Designing a nanobody against a DUF4183 domain

The target was a DUF4183 domain-containing protein from the Paenibacillaceae, and the sequence used may represent a single domain of it. The binder was a nanobody (VHH) of 117 residues.

Target sequence: MAASLIKLFVSATASAPVATGGAATTTITPAVTRYNAAITADMITASNTTIPADSFLDDTGAAISAFPSVPSTAYIHVYVNGVIQEAGLSSLSTTQLVLSTTSAPAGAPVNVVITDLTNVSSPITTEPTISAPTITIQL

Starting nanobody: QVQLVESGGGLVQPGGSLRLSCAASRSDFSERSFGWYRQAPGKERESVASHFRRGGTGYADSVKGRFTISRDNAKNTVYLQMNSLKPEDTAVYYCTTYDRPTNERSWGQGTQVTVSS

A model of the two together, with the target as the first chain:
């Protein structure tokens, strides 16, 4: 009767390690873009003011053909004649800005400010202490 | 100035449709914004739709989704497609154009739209 090699079967469990201490430093660098237009009489309807995107100038003074798509991590602020508007009083799409008001006269400036917070950095600056797990060998 | 001639008005039942046309007599048609205004009896004239020179459009809330303004630069013609018409849409409809450099507006003679059963 030949001897055979018994293969070792080992199972083990491990406790969850515990992290203590540590620090992360968060840096937020907002991307702010600004768009400026003046209202003309053809933009004013009976119930709203519709300003096409191509009436806006960007931060370089260049006309845009469309607004950017606005991600959920961005805020939009709309100013009419220098006065910030409640969010529900305007609607921005890639093709136009629609104001709920008809009271801003032709010549009034309109500003759209998009603040994008997508670029957030939070590197670990102090490494946490990680505990050794408890290993239990089961036979 | 520009001469604007509206056509296509008439009597229509509630829920019906009409298409208004506005023929313009200017060589600079493609560089102008156009619009449709309406005036109901006893009311002030109001802007219902605008078509900007580069294709953008604006609509009054009362007509959004039901009316569509368009233009055909080859025919020097502006259109207003009016769907799902209501008695409140009864008015004289005027085609208009706006000259941004001078802030001057030119008007057509108007076409009557009557929405009644």
């Amino acid at each position: 009767m030949a001897a055979s090699l018994i293969k070792l079967f080992v199972s083990a469990t491990a406790s969850a390690p515990v992290a203590t201490g540590g620090a992360a430093t968060t840096t937020i660098t907002p991307a702010v873009t600004r768009y400026n237009a003046a209202i003309t009489a053809d933009m004013i309807t009976a119930s709203n003011t519709t300003i096409p995107a191509d009436s806006f100038l960007d931060d370089t003074g260049a006309a845009i053909s469309a607004f950017p798509s606005v991600p959920s991590t961005a805020y939009i602020h709309v100013y009419v004649n220098g006065v910030i508007q409640e969010a529900g009083l305007s609607s921005l799409s890639t093709t136009q800005l629609v104001l709920s008001t008809t009271s801003a006269p032709a010549g009034a400036p309109v500003n759209v400010v998009i603040t994008d917070l997508t670029n957030v950095s939070s590197p670990i600056t102090t490494e946490p202490t990680i505990s050794a797990p408890t290993i239990t060998i089961q036979l | 100035q520009v001469q604007l001639v509206e056509s296509g008005g008439g009597l229509v039942q509630p829920g019906g449709s009409l298409r208004l046309s506005c023929a313009a007599s200017r060589s600079d048609f493609s560089e102008r914004s156009f619009g449709w205004y309406r005036q109901a009896p006893g009311k002030e004239r109001e802007s219902v739709a605008s078509h900007f020179r580069r294709g953008g459009t604006g609509y009054a809330d009362s007509v959004k989704g039901r009316f569509t303004i368009s233009r055909d630069n080859a025919k020097n013609t502006v259109y207003l497609q009016m769907n799902s018409l209501k008695p409140e849409d009864t008015a004289v409809y005027y085609c208009t154009t706006y000259d941004r450099p001078t802030n001057e507006r030119s008007w057509g003679q108007g076409t009557q739209v009557t929405v009644s059963s």

The site lay mainly between Thr40 and Asp54 of the target. It included Ala41, Asp42, Met43 and Asp54 in helices, Thr50, Pro52 and the more distant Gln96 in strands, and loop residues at Thr40 and from Ile44 to Asn48. Numbering runs sequentially along each chain rather than following an antibody scheme. Every structure and outcome described here was computed, and none was measured.

In the starting model, the nanobody's Ser33, Ser50, Phe52, Tyr98 and Arg100 gathered around the target's Asp42. Its framework residues Glu46, Ser47 and Asp61, together with Tyr59, met the target's loop from Thr45 to Asn48. Each candidate was made by changing the best design so far, called the incumbent, and was compared with it.

The first candidate, R54G, was predicted to be strongly harmful. Arg54, in the nanobody's CDR2, had rested against the target's Asp54, and with glycine there the complex had no reliable pose. Glycine removes a long, positively charged side chain beside an acidic residue and also loosens the backbone, and either effect may have mattered.

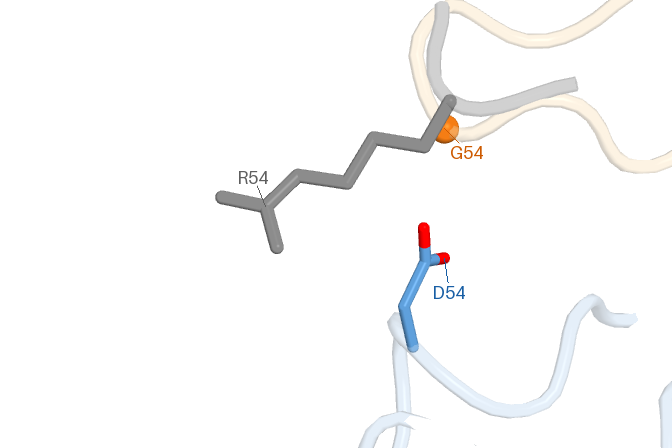
R54G laid onto the earlier pose near the target's Asp54, with the old side chain in gray, the new residue in orange and the target in blue. Only one of the repeated predictions is pictured each time, with dashes for its possible hydrogen bonds; the discussion ignores those that don't recur across predictions.

N103D, in CDR3, was predicted to be helpful and became the incumbent. Neither asparagine nor aspartate made a lasting contact with the target, so the contacts at this position did not explain the gain. The added negative charge may have acted indirectly, perhaps on the shape of the loop.

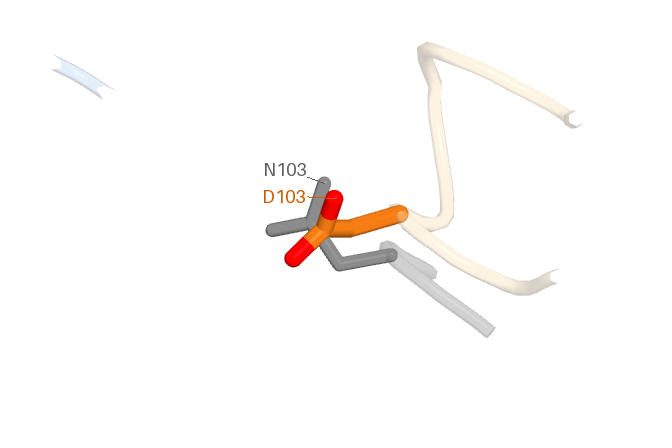
N103D, with no target residue close enough to be drawn.

R54G was then tried on this new background, where the prediction was again that it was very harmful. In the incumbent, the nanobody's Arg54 both packed against the target's Asp54 and formed a salt bridge with it. Glycine could do neither, and no dependable pose emerged.

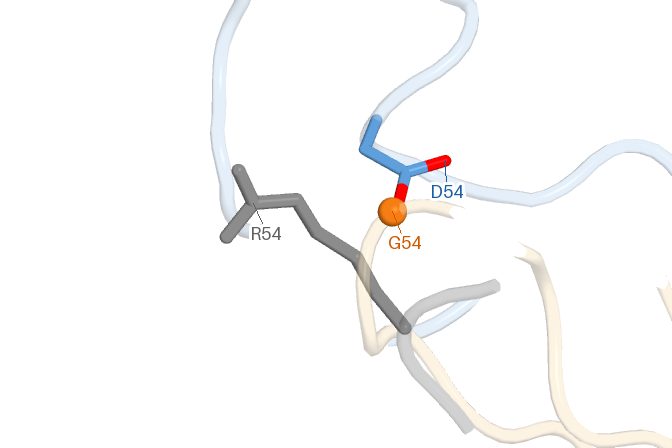
R54G beside the target's Asp54.

The neighbouring CDR2 change, R53Y, was also predicted to be severely harmful. Arg53 had made its own salt bridge to the target's Asp54, whereas the tyrosine candidate could not be placed with confidence. Tyrosine both removed the charge and introduced a rigid, bulky ring, and this candidate alone could not distinguish the two effects.

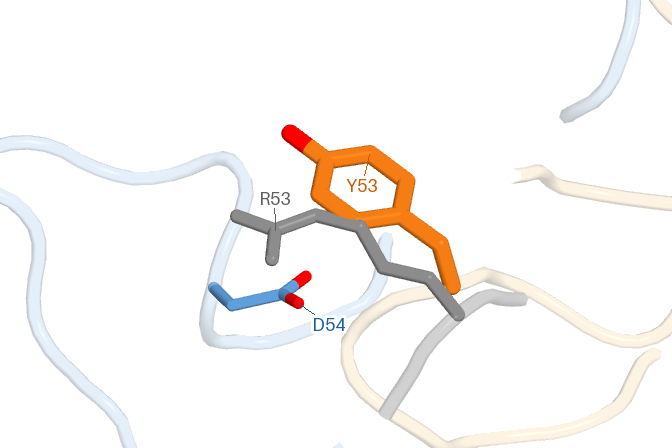
R53Y laid onto the earlier pose, with the target's Asp54.

Y98D/R105S altered two CDR3 residues and was predicted to be highly harmful. Tyr98 had lain against the target's Thr40, Ala41 and Asp42, while Arg105 only grazed the latter two in the incumbent. The candidate had no trustworthy pose. Replacing an aromatic ring with a carboxylate near Asp42 could cost packing and add repulsion, although the two changes were not tested separately.

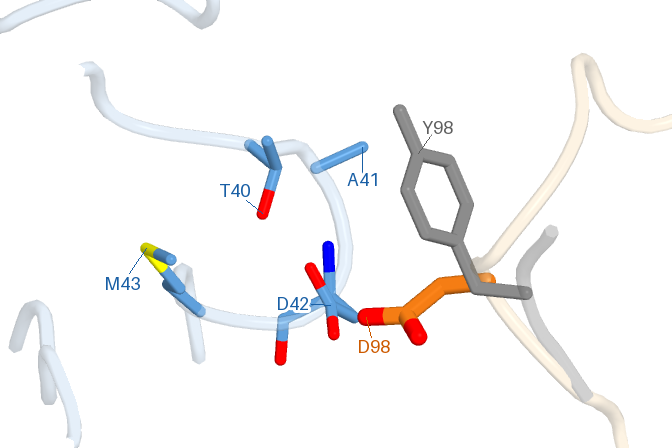
Y98D laid onto the earlier pose, with the target's Thr40, Ala41, Asp42 and Met43.

For F52L/Y59L, both in CDR2, the predicted effect was very harmful. Phe52 had spread across the target's Asp42, Met43, Thr50 and Pro52, and the backbone of Tyr59 had hydrogen-bonded to the target's Asn48. With two leucines, the arrangement became uncertain. Leucine is hydrophobic but lacks a broad, flat face, which may have been needed at either position.

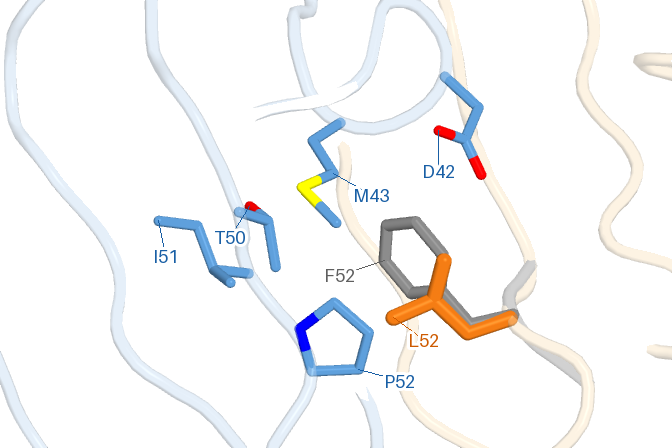
F52L laid onto the earlier pose, with the target's Asp42, Met43, Thr50, Ile51 and Pro52.

F52Y on its own was predicted to be strongly harmful. It added only a hydroxyl to the ring that packed against the target's Asp42, Met43, Thr50 and Pro52, yet no convincing pose remained. This suggested a close fit around the nanobody's Phe52, with little room for an extra atom or no suitable partner for a polar group.

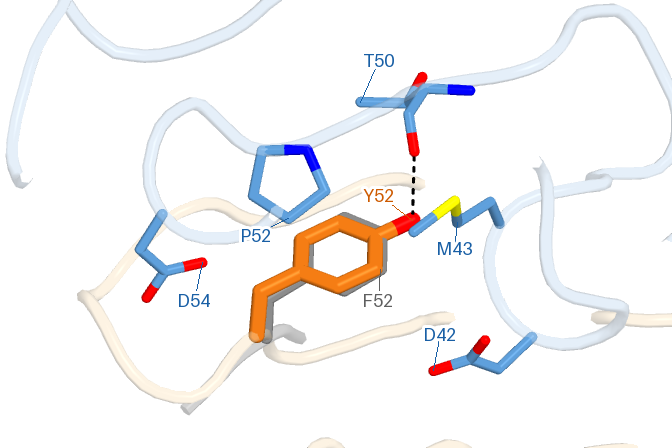
F52Y among the target's Asp42, Met43, Thr50, Pro52 and Asp54.

R53N was predicted to be harmless, performing about as well as the incumbent, which stayed in place. Asn53 had no lasting target contact, and the salt bridges from both Arg53 and Arg54 to the target's Asp54 disappeared. The nanobody also lost the backbone hydrogen bond from Thr57 to the target's Gln96 and the packing of Tyr98 against Thr40, while its Arg100 gained a hydrogen bond to Thr40. The salt bridges therefore seemed dispensable, and the earlier trouble with Tyr53 more likely came from its ring than from the missing charge.

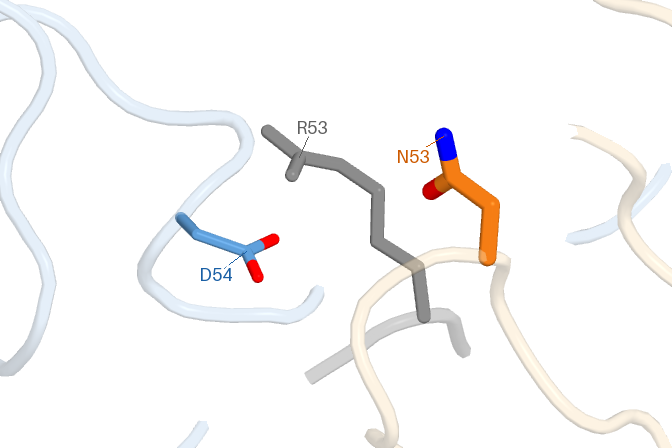
R53N near the target's Asp54.

S50L/G56E, in CDR2, was likewise predicted to be harmless, with no clear advantage, and was not carried forward. Ser50 had hydrogen-bonded to the backbone of the target's Asp42, whereas leucine packed against Asp42, Met43 and Thr45. Gly56 had only brushed the target's Gln96, whereas glutamate lay against Pro52 and Thr95. Elsewhere, the nanobody's Asp61 lost its hydrogen bond to the target's Asn48. The new packing may simply have offset the lost hydrogen bonds.

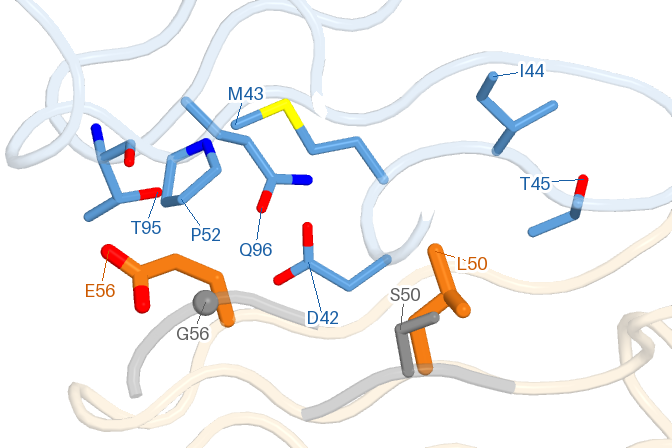
S50L/G56E with the target's Asp42, Met43, Ile44, Thr45, Pro52, Thr95 and Gln96.

Combining CDR2 and CDR3 changes in R54G/R100T was predicted to be very harmful. Besides giving up the contacts of Arg54, it removed Arg100, which had packed against the target's Thr40, formed a salt bridge with Asp42 and hydrogen-bonded to Ser55. The pose was again unresolved. Because R54G had done the same alone, the result said little about threonine at position 100.

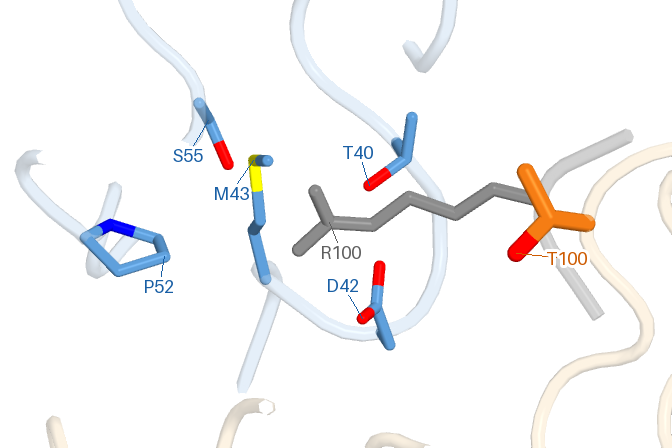
R100T laid onto the earlier pose, with the target's Thr40, Asp42, Met43, Pro52 and Ser55.

Next came R54L/G58Q, a CDR2 pair predicted to be severely harmful. Arg54 had engaged the target's Asp54, and Gly58 had lightly touched its Thr45 and Thr50, but the candidate found no reliable placement. Leucine offers an aspartate no polar partner, and glutamine may have crowded a space that suited glycine. Either change could have been responsible.

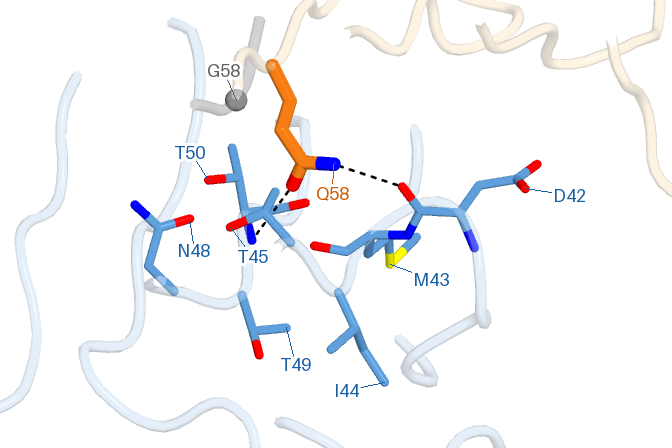
G58Q beside the target's Asp42 to Thr45 and Asn48 to Thr50.

F34Q/R100S was predicted to be strongly helpful and became the incumbent, with Asp103 retained. Position 34, in CDR1, had no steady contact with the target as either phenylalanine or glutamine. Ser100 still packed against the target's Thr40 but gave up the arginine's salt bridge to Asp42 and hydrogen bond to Ser55. The nanobody's Thr57 also lost its bond to Gln96, and its Tyr98 no longer packed against Thr40. These losses did not explain the gain. A smaller residue may have relieved crowding near Asp42, or Gln34 may have adjusted the nanobody internally, but neither change was isolated.

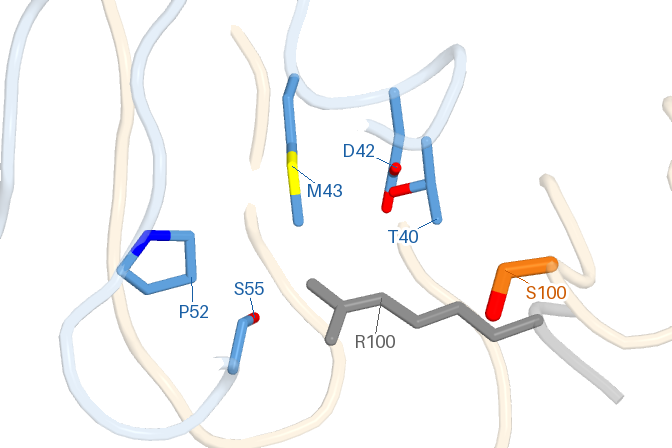
R100S with the target's Thr40, Asp42, Met43, Pro52 and Ser55.

Against this incumbent, the conservative pair S33T/Y59F was predicted to be harmful. Thr33, in CDR1, kept the serine's hydrogen bond and packing with the target's Asp42, and Phe59 kept the backbone hydrogen bond to its Asn48. The contacts thus gave no reason for the decline, which might have come from the added methyl group, the missing hydroxyl or both.

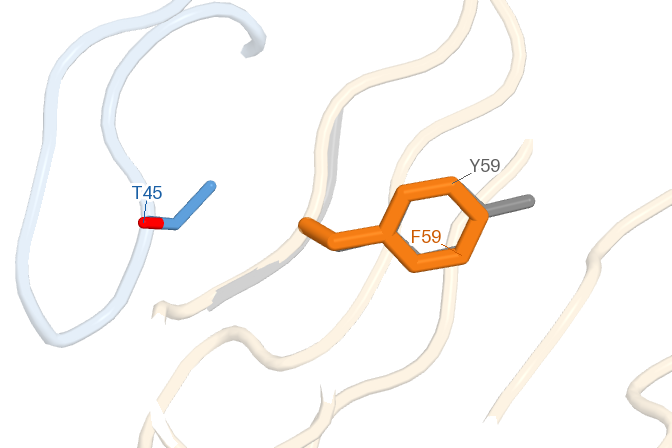
Y59F near the target's Thr45.

S33R/S100T was predicted to be highly harmful. The nanobody's Ser33 had hydrogen-bonded to and packed against the target's Asp42, and its Ser100 had touched Thr40. With both enlarged, no credible pose was found. Arginine complements aspartate in charge, but it may have been too long for a space filled by serine. The branched threonine could also have contributed.

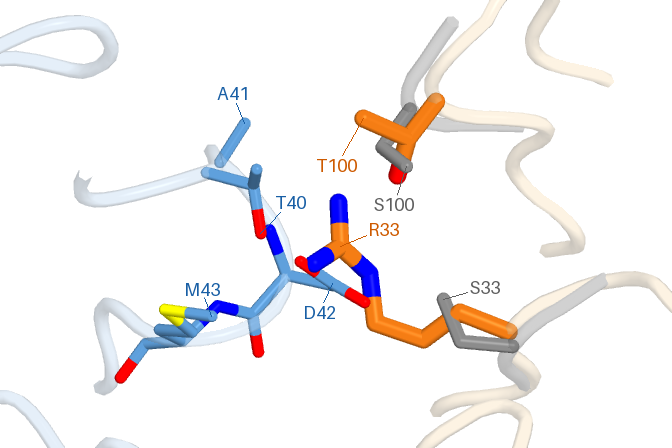
S33R/S100T laid onto the earlier pose, with the target's Thr40, Ala41, Asp42 and Met43.

With F52R/T57S, the prediction was once more strongly harmful. Phe52 had covered the target's Asp42, Met43, Thr50 and Pro52, while the nanobody's Thr57 only skimmed Thr50 and Gln96. The candidate did not settle into a dependable pose. Putting a flexible, charged chain on a largely nonpolar patch seemed the likelier cause, although T57S was never tested alone.

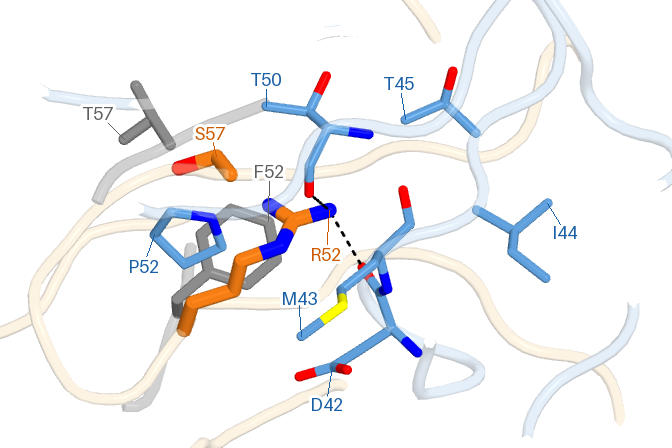
F52R/T57S with the target's Asp42, Met43, Ile44, Thr45, Thr50 and Pro52.

F52Y/Y59Q was predicted to be very harmful as well. The packing of the nanobody's Phe52 and the backbone bond from its Tyr59 to the target's Asn48 gave way to an uncertain pose. Since F52Y alone had been enough to cause this on the previous incumbent, the effect of Gln59 could not be judged.

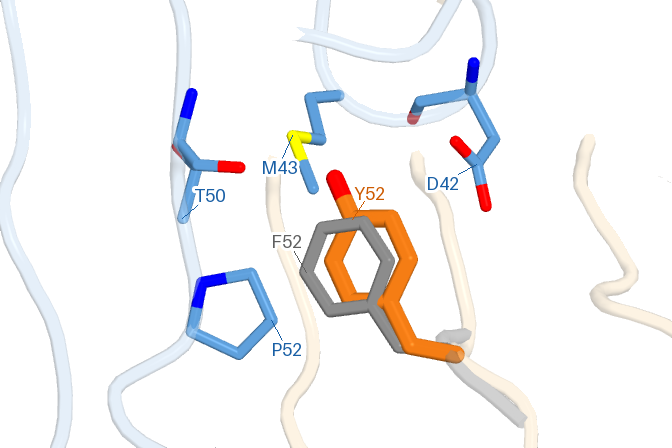
F52Y laid onto the earlier pose, with the target's Asp42, Met43, Thr50 and Pro52.

The best design overall was the incumbent carrying F34Q/R100S/N103D. It was predicted to be far better than the starting nanobody, and its interface was modelled with confidence.

Final nanobody: QVQLVESGGGLVQPGGSLRLSCAASRSDFSERSQGWYRQAPGKERESVASHFRRGGTGYADSVKGRFTISRDNAKNTVYLQMNSLKPEDTAVYYCTTYDSPTDERSWGQGTQVTVSS

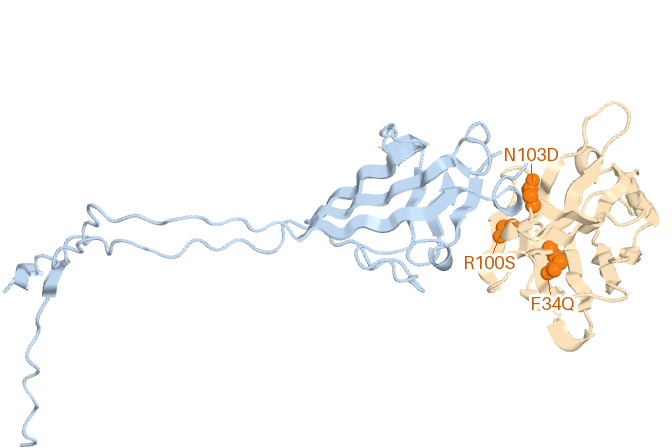
The whole final complex, with the target in pale blue, the nanobody in pale orange and the side chains that differ from the start as orange spheres.

For this target, the predictions favored phenylalanine at nanobody position 52, lying across the target's Asp42, Met43, Thr50 and Pro52. They also favored arginine at position 54, which in the best design packed against the target's Asp54 and hydrogen-bonded to its backbone, without a salt bridge. Around the target's Asp42, the favored design used the small hydroxyl side chains of Ser33 and Ser50 and the ring of Tyr98, with Ser100 against the target's Thr40. The nanobody's Glu46, Ser47, Tyr59 and Asp61 held the target's Thr45 to Asn48 loop, largely through backbone hydrogen bonds, although the three framework residues were never varied. Away from the contacts, Asp103 was favored, as was Gln34 in combination with Ser100.

The predictions argued against removing Arg54, placing tyrosine at position 53, or altering Phe52 even by a hydroxyl. Changes to Ser33, Tyr59 and Tyr98 also fared badly, though only in pairs, while Asn53 and the combination of Leu50 with Glu56 were tolerated. Overall, the models favored a close aromatic fit and compact polar contacts, and a salt bridge to the target's Asp42 or Asp54 was not required.